Client: The target is a bacterial DUF7508 domain-containing protein: MAVRMTKSWRPLTALEVDGLAGHLGVFQLGNDDGDIVQIGCANARTRFGLREMLRAALAEPPHGATCFRIESTMAYRTRYTELLQAYWHDHATLPPGNDDDPDRLGRLRPA

The starting design is an antibody Fv: VH: EVQLVESGGGLVQPGGSLRLSCAASGFNFRDYYIHWVRQAPGKGLEWVASINVKKGSISYADSVKGRFTISADTSKNTAYLQMNSLRAEDTAVYYCARARGSFDPDVSDFTIVYWGQGTLVTVSS VL: DIQMTQSPSSLSASVGDRVTITCRASQSISDDLAWYQQKPGKAPKLLIYSASNLRSGVPSRFSGSRSGTDFTLTISSLQPEDFATYYCQQAYSLPATFGQGTKVEIK

Predicted complex (target, then binder):
Amino acid sequence: MAVRMTKSWRPLTALEVDGLAGHLGVFQLGNDDGDIVQIGCANARTRFGLREMLRAALAEPPHGATCFRIESTMAYRTRYTELLQAYWHDHATLPPGNDDDPDRLGRLRPA
Amino acid sequence: EVQLVESGGGLVQPGGSLRLSCAASGFNFRDYYIHWVRQAPGKGLEWVASINVKKGSISYADSVKGRFTISADTSKNTAYLQMNSLRAEDTAVYYCARARGSFDPDVSDFTIVYWGQGTLVTVSS
Amino acid sequence: DIQMTQSPSSLSASVGDRVTITCRASQSISDDLAWYQQKPGKAPKLLIYSASNLRSGVPSRFSGSRSGTDFTLTISSLQPEDFATYYCQQAYSLPATFGQGTKVEIK
């Protein structure tokens, strides 16, 4: 599995979101400007996994999100951390939907 | 909020020099292609130069190669266009522009999402 | 270099008309075509990216399509505020070449 997510981007619409399975996993939200605006996961506390998370994003799109992509995985904690670390490597910051705690940045940096 | 503000335009004689600045805010400009695009009075749009600091990419239109230099100061979030040996045909409004981001860092997208207001350069004797 | 041939150079239309502007690339550019609107004295504004994707905030009367190397911008029902010049731009490679522009005048 690649360090960066390589899944195809899908429009953030009711049709696409309602077609999702309720699996656990990770997701990314993107906007029309070609920016990843949030990276998240569907952990064991969700009732309907990724579908629940993306329904919330559809109802109130964070930071102007217009598209999404997902990976279904039981290793969602590890995968979520990997995606944030890859984003940090690429941008030297977190996505705007993730940037709410300066102390979290230290925990995401390699070595 | 993304903003691009050009400055440094003015009247200059043929053979003269000017340096244009593009101050960026609302984004980390080193992560994007930044373009200079010009428009002569009553004419269409012409791409001039591009820089992407992160990718180490600099490119110029043939019409300006050897005369213009694009550069950046990441600490000031500012791009520059040094224009030397200016000619009458360089008379134009110069726009600073930011390209779309690319979800895949190995892929480039040169679509322009944000434009500055432009700065006028007039080359006349 | 990739040349973009845009037509027509100008047109006049009435409010409510369907307007079509075309742009042809000199070689394959995939879907990497953008459309811009520019009003007098203003910077251009992105309408369509990736040939057919409407940017957020752009009215739904604007649409874009591709057939091979031919690209089309359509305004389904022209409004008075659509008086402007329209440009295509290939976003496939540098130099980022533009079409010559189409001036749309409202009768």
């Amino acid at each position: 599995m690649a360090v960066r997510m390589t899944k195809s981007w899908r429009p953030l619409t009711a049709l696409e979101v309602d077609g999702l399975a309720g699996h656990l996993g990770v997701f990314q939200l993107g906007n029309d400007d070609g920016d990843i605006v949030q990276i998240g996961c569907a952990n064991a506390r969700t009732r309907f996994g990724l579908r629940e998370m993306l329904r919330a994003a559809l109802a109130e799109p964070p930071h102007g999100a217009t598209c999404f992509r997902i990976e279904s995985t039981m290793a969602y904690r590890t995968r979520y951390t990997e995606l944030l670390q890859a984003y940090w490597h690429d941008h030297a910051t977190l996505p705007p939907g993730n940037d709410d705690d300066p102390d979290r940045l230290g925990r995401l940096r390699p070595a | 909020e993304v903003q691009l503000v050009e400055s440094g335009g003015g009247l200059v004689q043929p053979g003269g020099s000017l340096r244009l600045s593009c101050a960026a805010s609302g984004f980390n400009f080193r992560d994007y292609y930044i373009h200079w695009v010009r428009q002569a009075p009553g004419k269409g749009l012409e791409w001039v130069a591009s820089i992407n600091v992160k990718k180490g990419s600099i490119s110029y239109a043939d019409s300006v190669k050897g005369r213009f230099t694009i550069s950046a100061d990441t600490s000031k979030n500012t791009a520059y266009l040094q224009m030397n040996s200016l000619r009458a045909e360089d008379t134009a409004v110069y726009y600073c522009a930011r390209a779309r981001g690319s979800f895949d860092p190995d892929v480039s997208d040169f679509t322009i999402v944000y434009w500055g207001q432009g700065t006028l350069v007039t080359v006349s004797s | 270099d990739i040349q973009m041939t845009q037509s027509p150079s100008s047109l006049s239309a009435s409010v409510g008309d369907r307007v079509t502007i075309t742009c042809r690339a000199s070689q394959s550019i995939s879907d990497d075509l953008a459309w811009y609107q520019q009003k007098p004295g203003k910077a251009p504004k992105l309408l369509i990216y990736s040939a057919s994707n409407l940017r957020s905030g752009v009215p739904s009367r604007f649409s874009g399509s591709r057939s091979g190397t031919d690209f089309t911008l359509t305004i389904s029902s022209l409004q008075p505020e659509d008086f402007a010049t329209y440009y295509c731009q290939q976003a496939y490679s540098l130099p980022a070449t533009f079409g010559q522009g189409t001036k749309v005048e409202i009768k």

How does it sit on the target?

Consultant: None of these antibodies has been made or assayed; structures and outcomes alike are computed. Numbering is sequential along each chain.

The antibody surrounds an acidic target loop. Target Asp32 hydrogen-bonds with light-chain Tyr49 and Ser56 and, through its backbone, heavy-chain Arg100. Target Asp33 forms a salt bridge with light-chain Arg55 and hydrogen bonds with heavy-chain Gly101 and Tyr114. Target Asp35 pairs with heavy-chain Tyr32 and Arg98. In CDR-H3, heavy-chain Phe103 lies against target Trp9, Gly30, Gly34, Asp35, Ile36 and Cys67.

Client: In the model, does heavy-chain G101Q+P105E with light-chain R55K tighten or loosen the complex?

Consultant: It loosens the modelled complex. In the starting design, our reference, heavy-chain Gly101 bonds backbone to backbone with target Asp33, heavy-chain Pro105 rests on target Arg4, and light-chain Arg55 pairs with target Asp33. The candidate has no reliable pose, so no single mutation can be blamed.

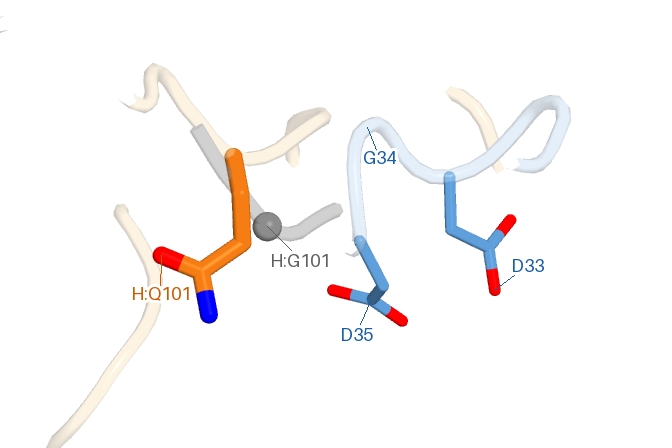
Heavy-chain G101Q beside target Asp33, Gly34 and Asp35, with the old side chain gray, the new one orange and target residues blue. In every panel, a dashed line is a polar contact in that particular model; the text goes by what most predictions agree on, which may be fewer bonds.

Client: Is heavy-chain Y32R+R98G with light-chain Y49F a stronger binder?

Consultant: No, it is predicted to be much weaker, and its placement is uncertain. Glycine cannot make heavy-chain Arg98's salt bridge to target Asp35, and both replaced tyrosines supply hydrogen bonds, heavy-chain Tyr32 to target Asp35 and light-chain Tyr49 to target Asp32. Disturbing them together may leave the loop poorly held.

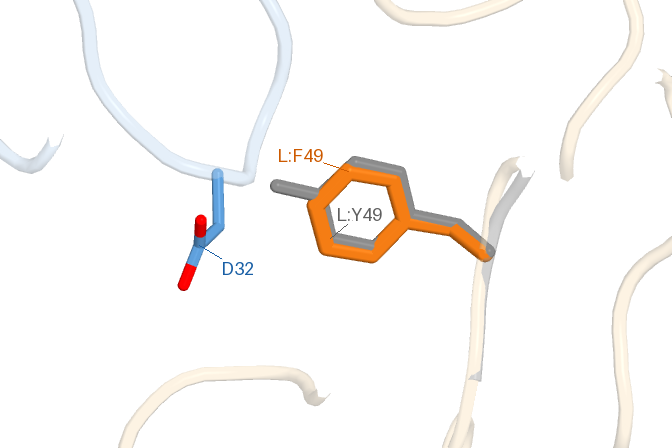
Light-chain Y49F near target Asp32, overlaid on the reference pose.

Client: Would light-chain D31S+R55K be expected to raise or lower binding?

Consultant: Raise it, most likely, and this becomes the reference. Light-chain Lys55 keeps the salt bridge to target Asp33 and also leans on target Asp32, though heavy-chain Val113 loses its packing on target Asp33. Light-chain position 31 has no steady contact either way, but removing negative charge may suit an acidic site. Either mutation could be responsible.

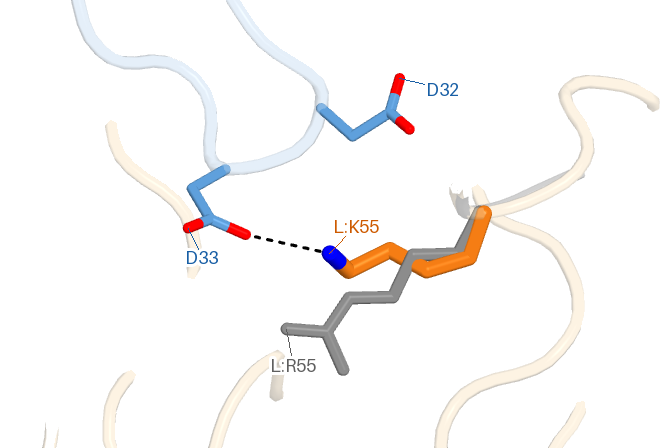
Light-chain R55K beside target Asp32 and Asp33.

Client: Would swapping the reference for heavy-chain Y32L with light-chain Y49F improve our hit?

Consultant: No, the prediction is a large setback, with no dependable pose. Both mutations remove a tyrosine hydroxyl, and neither new side chain can hydrogen-bond to target Asp35 or Asp32 as the tyrosines do. Purely hydrophobic groups are probably poor partners for these carboxylates.

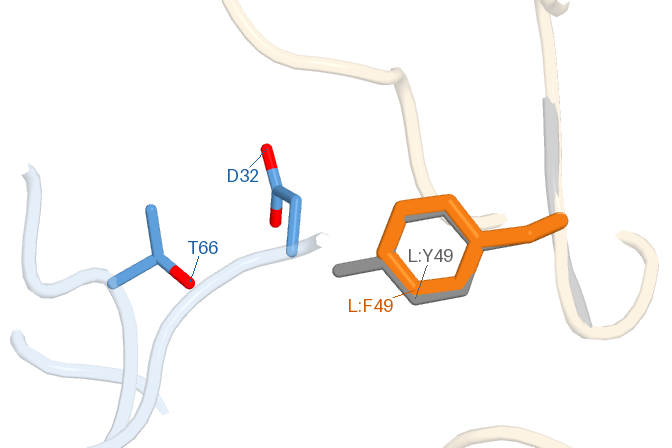
Light-chain Y49F near target Asp32 and Thr66, overlaid on the reference pose.

Client: Is heavy-chain G101N+Y114F with light-chain L54D a gain, a loss or neutral for binding?

Consultant: A large predicted loss. Heavy-chain Tyr114 gives up the hydroxyl suited to bonding with target Asp33, which also meets the backbone of heavy-chain Gly101. Light-chain Leu54 only grazes target Asp32, but aspartate there could repel it. These are inferences, since the candidate cannot be placed reliably.

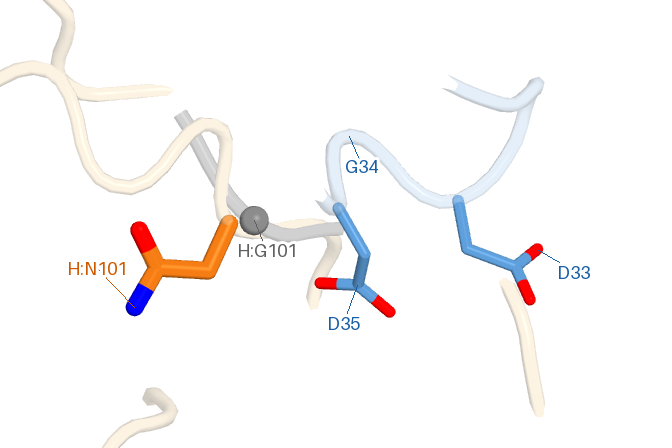
Heavy-chain G101N near target Asp33, Gly34 and Asp35, overlaid on the reference pose.

Client: Does binding survive heavy-chain S102V+F103V intact?

Consultant: No, predicted binding weakens sharply and the pose is unresolved. Heavy-chain Ser102 hardly meets target Gly34, whereas heavy-chain Phe103 bonds to that glycine's backbone and covers the patch around target Trp9 and Ile36. A short, branched valine probably cannot replace that broad ring.

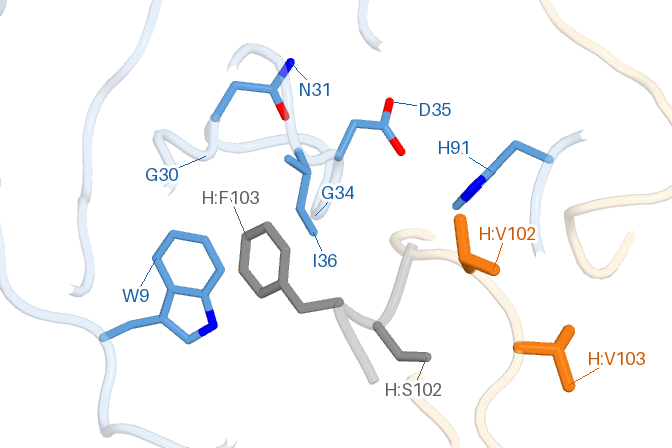
Heavy-chain S102V+F103V near target Trp9, Gly34 and Ile36, overlaid on the reference pose.

Client: Does light-chain Y49K+L54H tighten or loosen the modelled complex?

Consultant: It loosens it greatly, leaving no trustworthy model of the new contacts. Light-chain Tyr49, a framework residue, both hydrogen-bonds to target Asp32 and presses against it, while light-chain Leu54 is peripheral. Lysine offers a complementary charge, but that may not replace the fit of ring and hydroxyl.

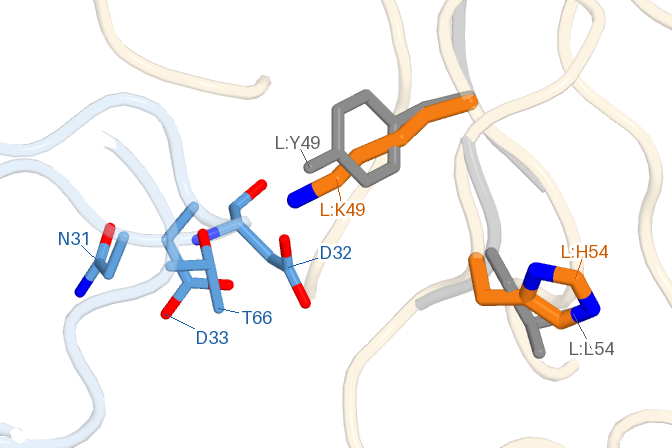
Light-chain Y49K+L54H near target Asp32, Asp33 and Thr66, overlaid on the reference pose.

Client: Is heavy-chain G101K+D104Q a stronger binder?

Consultant: No, it is computed to be much weaker, with no settled pose. In the reference, heavy-chain Asp104 forms a salt bridge with target Arg69, which neutral glutamine cannot keep. Heavy-chain Gly101 bonds to target Asp33 through its backbone, as lysine could in principle. The lost charge pair is a plausible cause, though it is not isolated.

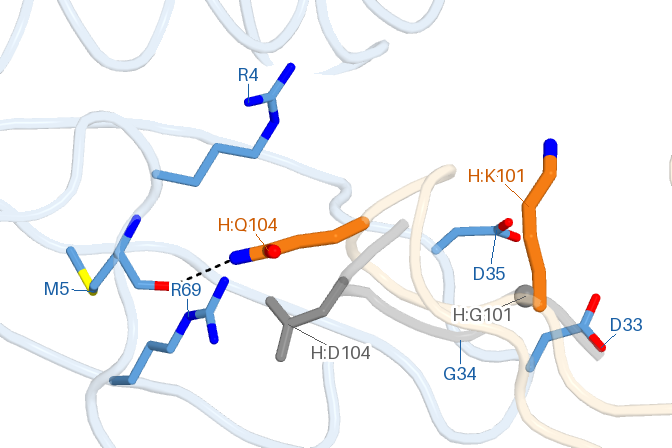
Heavy-chain G101K+D104Q with target Arg4, Asp33, Asp35 and Arg69.

Client: Should we expect heavy-chain F103I with light-chain L54N to raise or lower binding?

Consultant: Lower it, by a wide predicted margin. Light-chain Leu54 just brushes target Asp32, so suspicion falls on replacing heavy-chain Phe103. Isoleucine is hydrophobic too, but lacks a flat face to lay against target Trp9, Gly30 and Gly34. Where it would sit remains unclear.

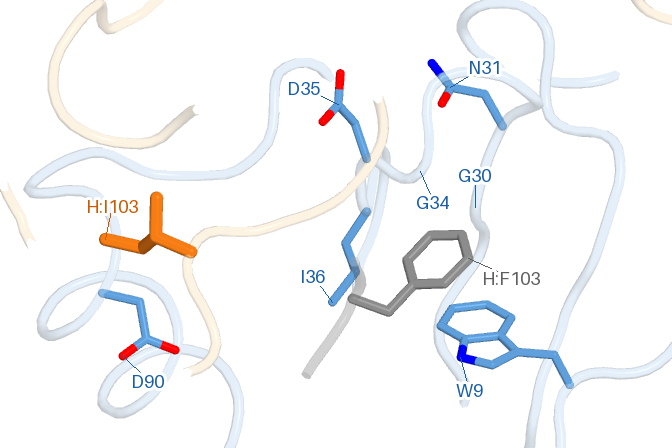
Heavy-chain F103I near target Trp9, Gly30 and Ile36, overlaid on the reference pose.

Client: Would moving to heavy-chain R98Y with light-chain S56H improve our hit?

Consultant: No, it is a major predicted setback, without a credible pose. Light-chain Ser56 holds target Asp32 through both backbone and side chain, an arrangement that bulkier histidine may disrupt. Heavy-chain Arg98 only skims target Asp33 and Asp35 in this reference, but its positive charge may still help.

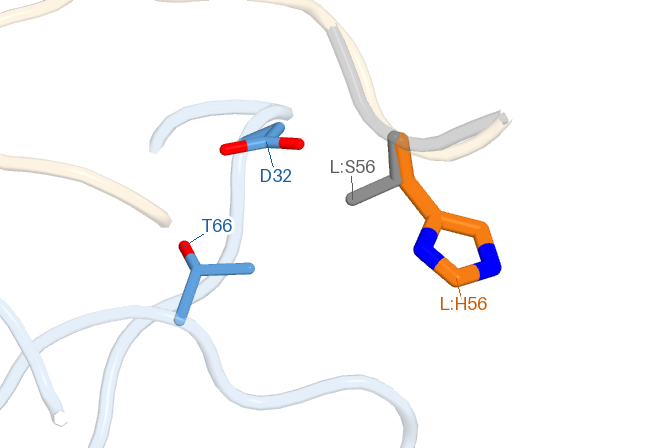
Light-chain S56H near target Asp32 and Thr66, overlaid on the reference pose.

Client: How would you label heavy-chain G101K+F110H+V113L: gain, loss or neutral?

Consultant: A large predicted gain, and the new reference. Heavy-chain Lys101 keeps the backbone bond to target Asp33 and adds packing on target Gly34, so glycine is not required there. Heavy-chain Leu113 settles against target Asp33, which the shorter valine scarcely reaches. Heavy-chain position 110 has no steady contact before or after.

Elsewhere, heavy-chain Arg98 and Asp106 gain salt bridges to target Asp33 and Arg4 respectively, while heavy-chain Tyr32 and Lys54 let go of target Asp35 and Asp90. Closer packing and added positive charge plausibly outweigh those losses, but the credit belongs to the combination.

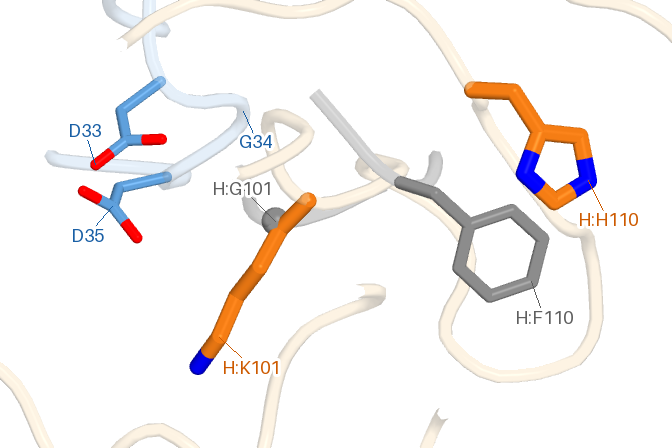
Heavy-chain G101K+F110H with target Asp33, Gly34 and Asp35.

Client: Does binding come through heavy-chain F103P with light-chain N53D intact?

Consultant: No, it weakens severely in the prediction, and no clear pose emerges. Proline removes heavy-chain Phe103's ring from target Trp9 and Cys67 and constrains the backbone, possibly reshaping CDR-H3. Light-chain Asn53 makes only glancing contact with target Pro11 and Cys67, though an added negative charge could also hurt.

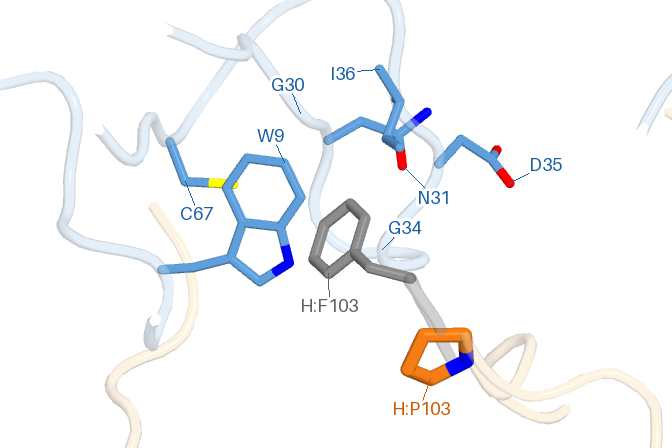
Heavy-chain F103P with target Trp9, Gly34, Ile36 and Cys67.

Client: In the model, does heavy-chain Y32R with light-chain D32Y tighten or loosen the complex?

Consultant: It tightens the modelled complex, and both mutations join the reference. Heavy-chain Tyr32 by now only grazes target Asp33, whereas arginine forms salt bridges with target Asp33 and Asp35. Heavy-chain Lys101 and Phe103 gain packing on target Asp35 and Ile36 respectively, and heavy-chain Pro105 loses it on target Asp90. Light-chain position 32 makes no lasting contact either way. The salt bridges are the likeliest explanation, suggesting that the earlier heavy-chain Y32R candidate suffers from its other mutations or its different background.

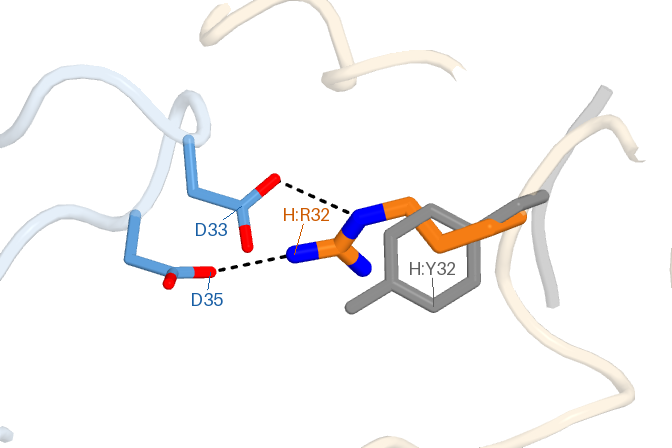
Heavy-chain Y32R beside target Asp33 and Asp35.

Client: Would heavy-chain R100H+L113E with light-chain K55F be expected to raise or lower binding?

Consultant: Lower it substantially, the prediction says, with the placement in doubt. Heavy-chain Arg100 bonds to the backbone of target Asp32 and, like heavy-chain Leu113, lies against target Asp33. Light-chain Lys55 now only brushes target Asp32. Removing two positive charges and adding glutamate probably sets the antibody against the acidic loop.

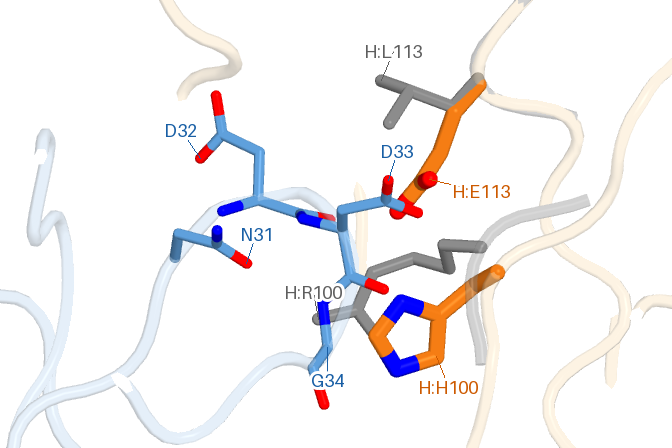
Heavy-chain R100H+L113E near target Asp32 and Asp33, overlaid on the reference pose.

Client: Would trading the reference for heavy-chain R32I+R98V+F103I improve our hit?

Consultant: No, it is a large computed setback. Hydrophobic side chains cannot reproduce the salt bridges from heavy-chain Arg32 to target Asp33 and Asp35, or from heavy-chain Arg98 to target Asp33. The ring against target Trp9 goes too. Each loss could contribute, and there is no firm pose to inspect.

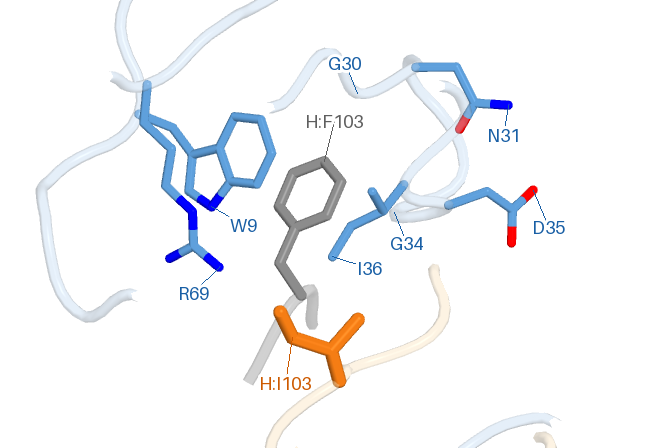
Heavy-chain F103I near target Trp9, Asp35 and Ile36, overlaid on the reference pose.

Client: Is heavy-chain L113M with light-chain Y49H a gain, a loss or neutral?

Consultant: A predicted loss. Light-chain His49 scarcely reaches target Asp32, giving up tyrosine's hydrogen bond and packing. Heavy-chain Met113 keeps contact with target Asp33 and, along with heavy-chain Arg100, adds packing on target Asp32, while heavy-chain Lys101 loses packing on target Asp35. The additions apparently do not make up for the losses.

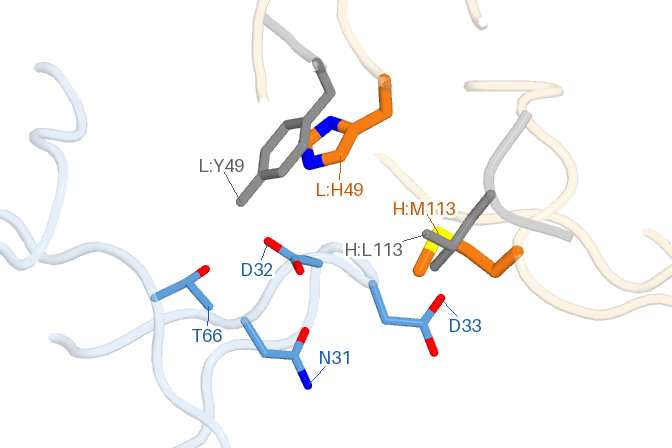
Heavy-chain L113M and light-chain Y49H with target Asp32, Asp33 and Thr66.

Client: Which design comes out best overall?

Consultant: The one carrying heavy-chain Y32R+G101K+F110H+V113L and light-chain D31S+D32Y+R55K. It is predicted to bind far better than the start, with a confidently modelled interface.

Its sequence is: VH: EVQLVESGGGLVQPGGSLRLSCAASGFNFRDRYIHWVRQAPGKGLEWVASINVKKGSISYADSVKGRFTISADTSKNTAYLQMNSLRAEDTAVYYCARARKSFDPDVSDHTILYWGQGTLVTVSS VL: DIQMTQSPSSLSASVGDRVTITCRASQSISSYLAWYQQKPGKAPKLLIYSASNLKSGVPSRFSGSRSGTDFTLTISSLQPEDFATYYCQQAYSLPATFGQGTKVEIK

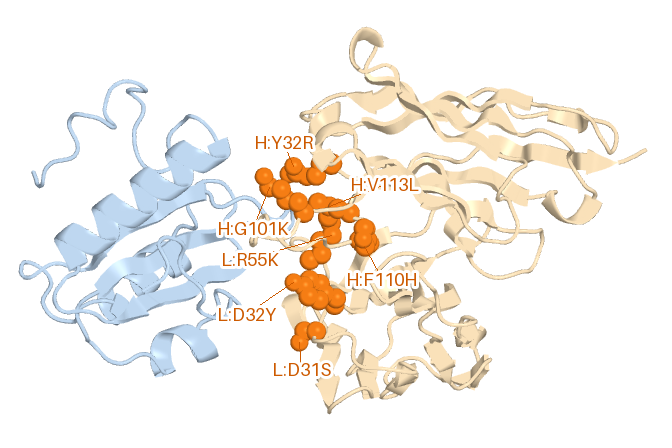
The whole final complex, with the target pale blue, the antibody pale orange and side chains that differ from the start as orange spheres.

Client: What does this target want from a binder?

Consultant: The predictions favor positive charge and hydrogen-bond donors around its acidic loop. Heavy-chain Arg32, Arg98 and Lys101 supply the salt bridges to target Asp33 or Asp35, and heavy-chain Leu113 adds packing on target Asp33. Target Asp32 takes hydrogen bonds from heavy-chain Arg100 and light-chain Tyr49 and Ser56. Alongside, the patch around target Trp9 appears to prefer the flat aromatic ring of heavy-chain Phe103.

The predictions disfavor adding acidic residues near the loop or stripping away its polar partners. Every candidate that replaces heavy-chain Phe103 or light-chain Tyr49 fares worse, although always with other mutations present. Context matters, too: heavy-chain G101K and Y32R each appear in both a losing and a winning candidate, so one poor combination does not rule out its members.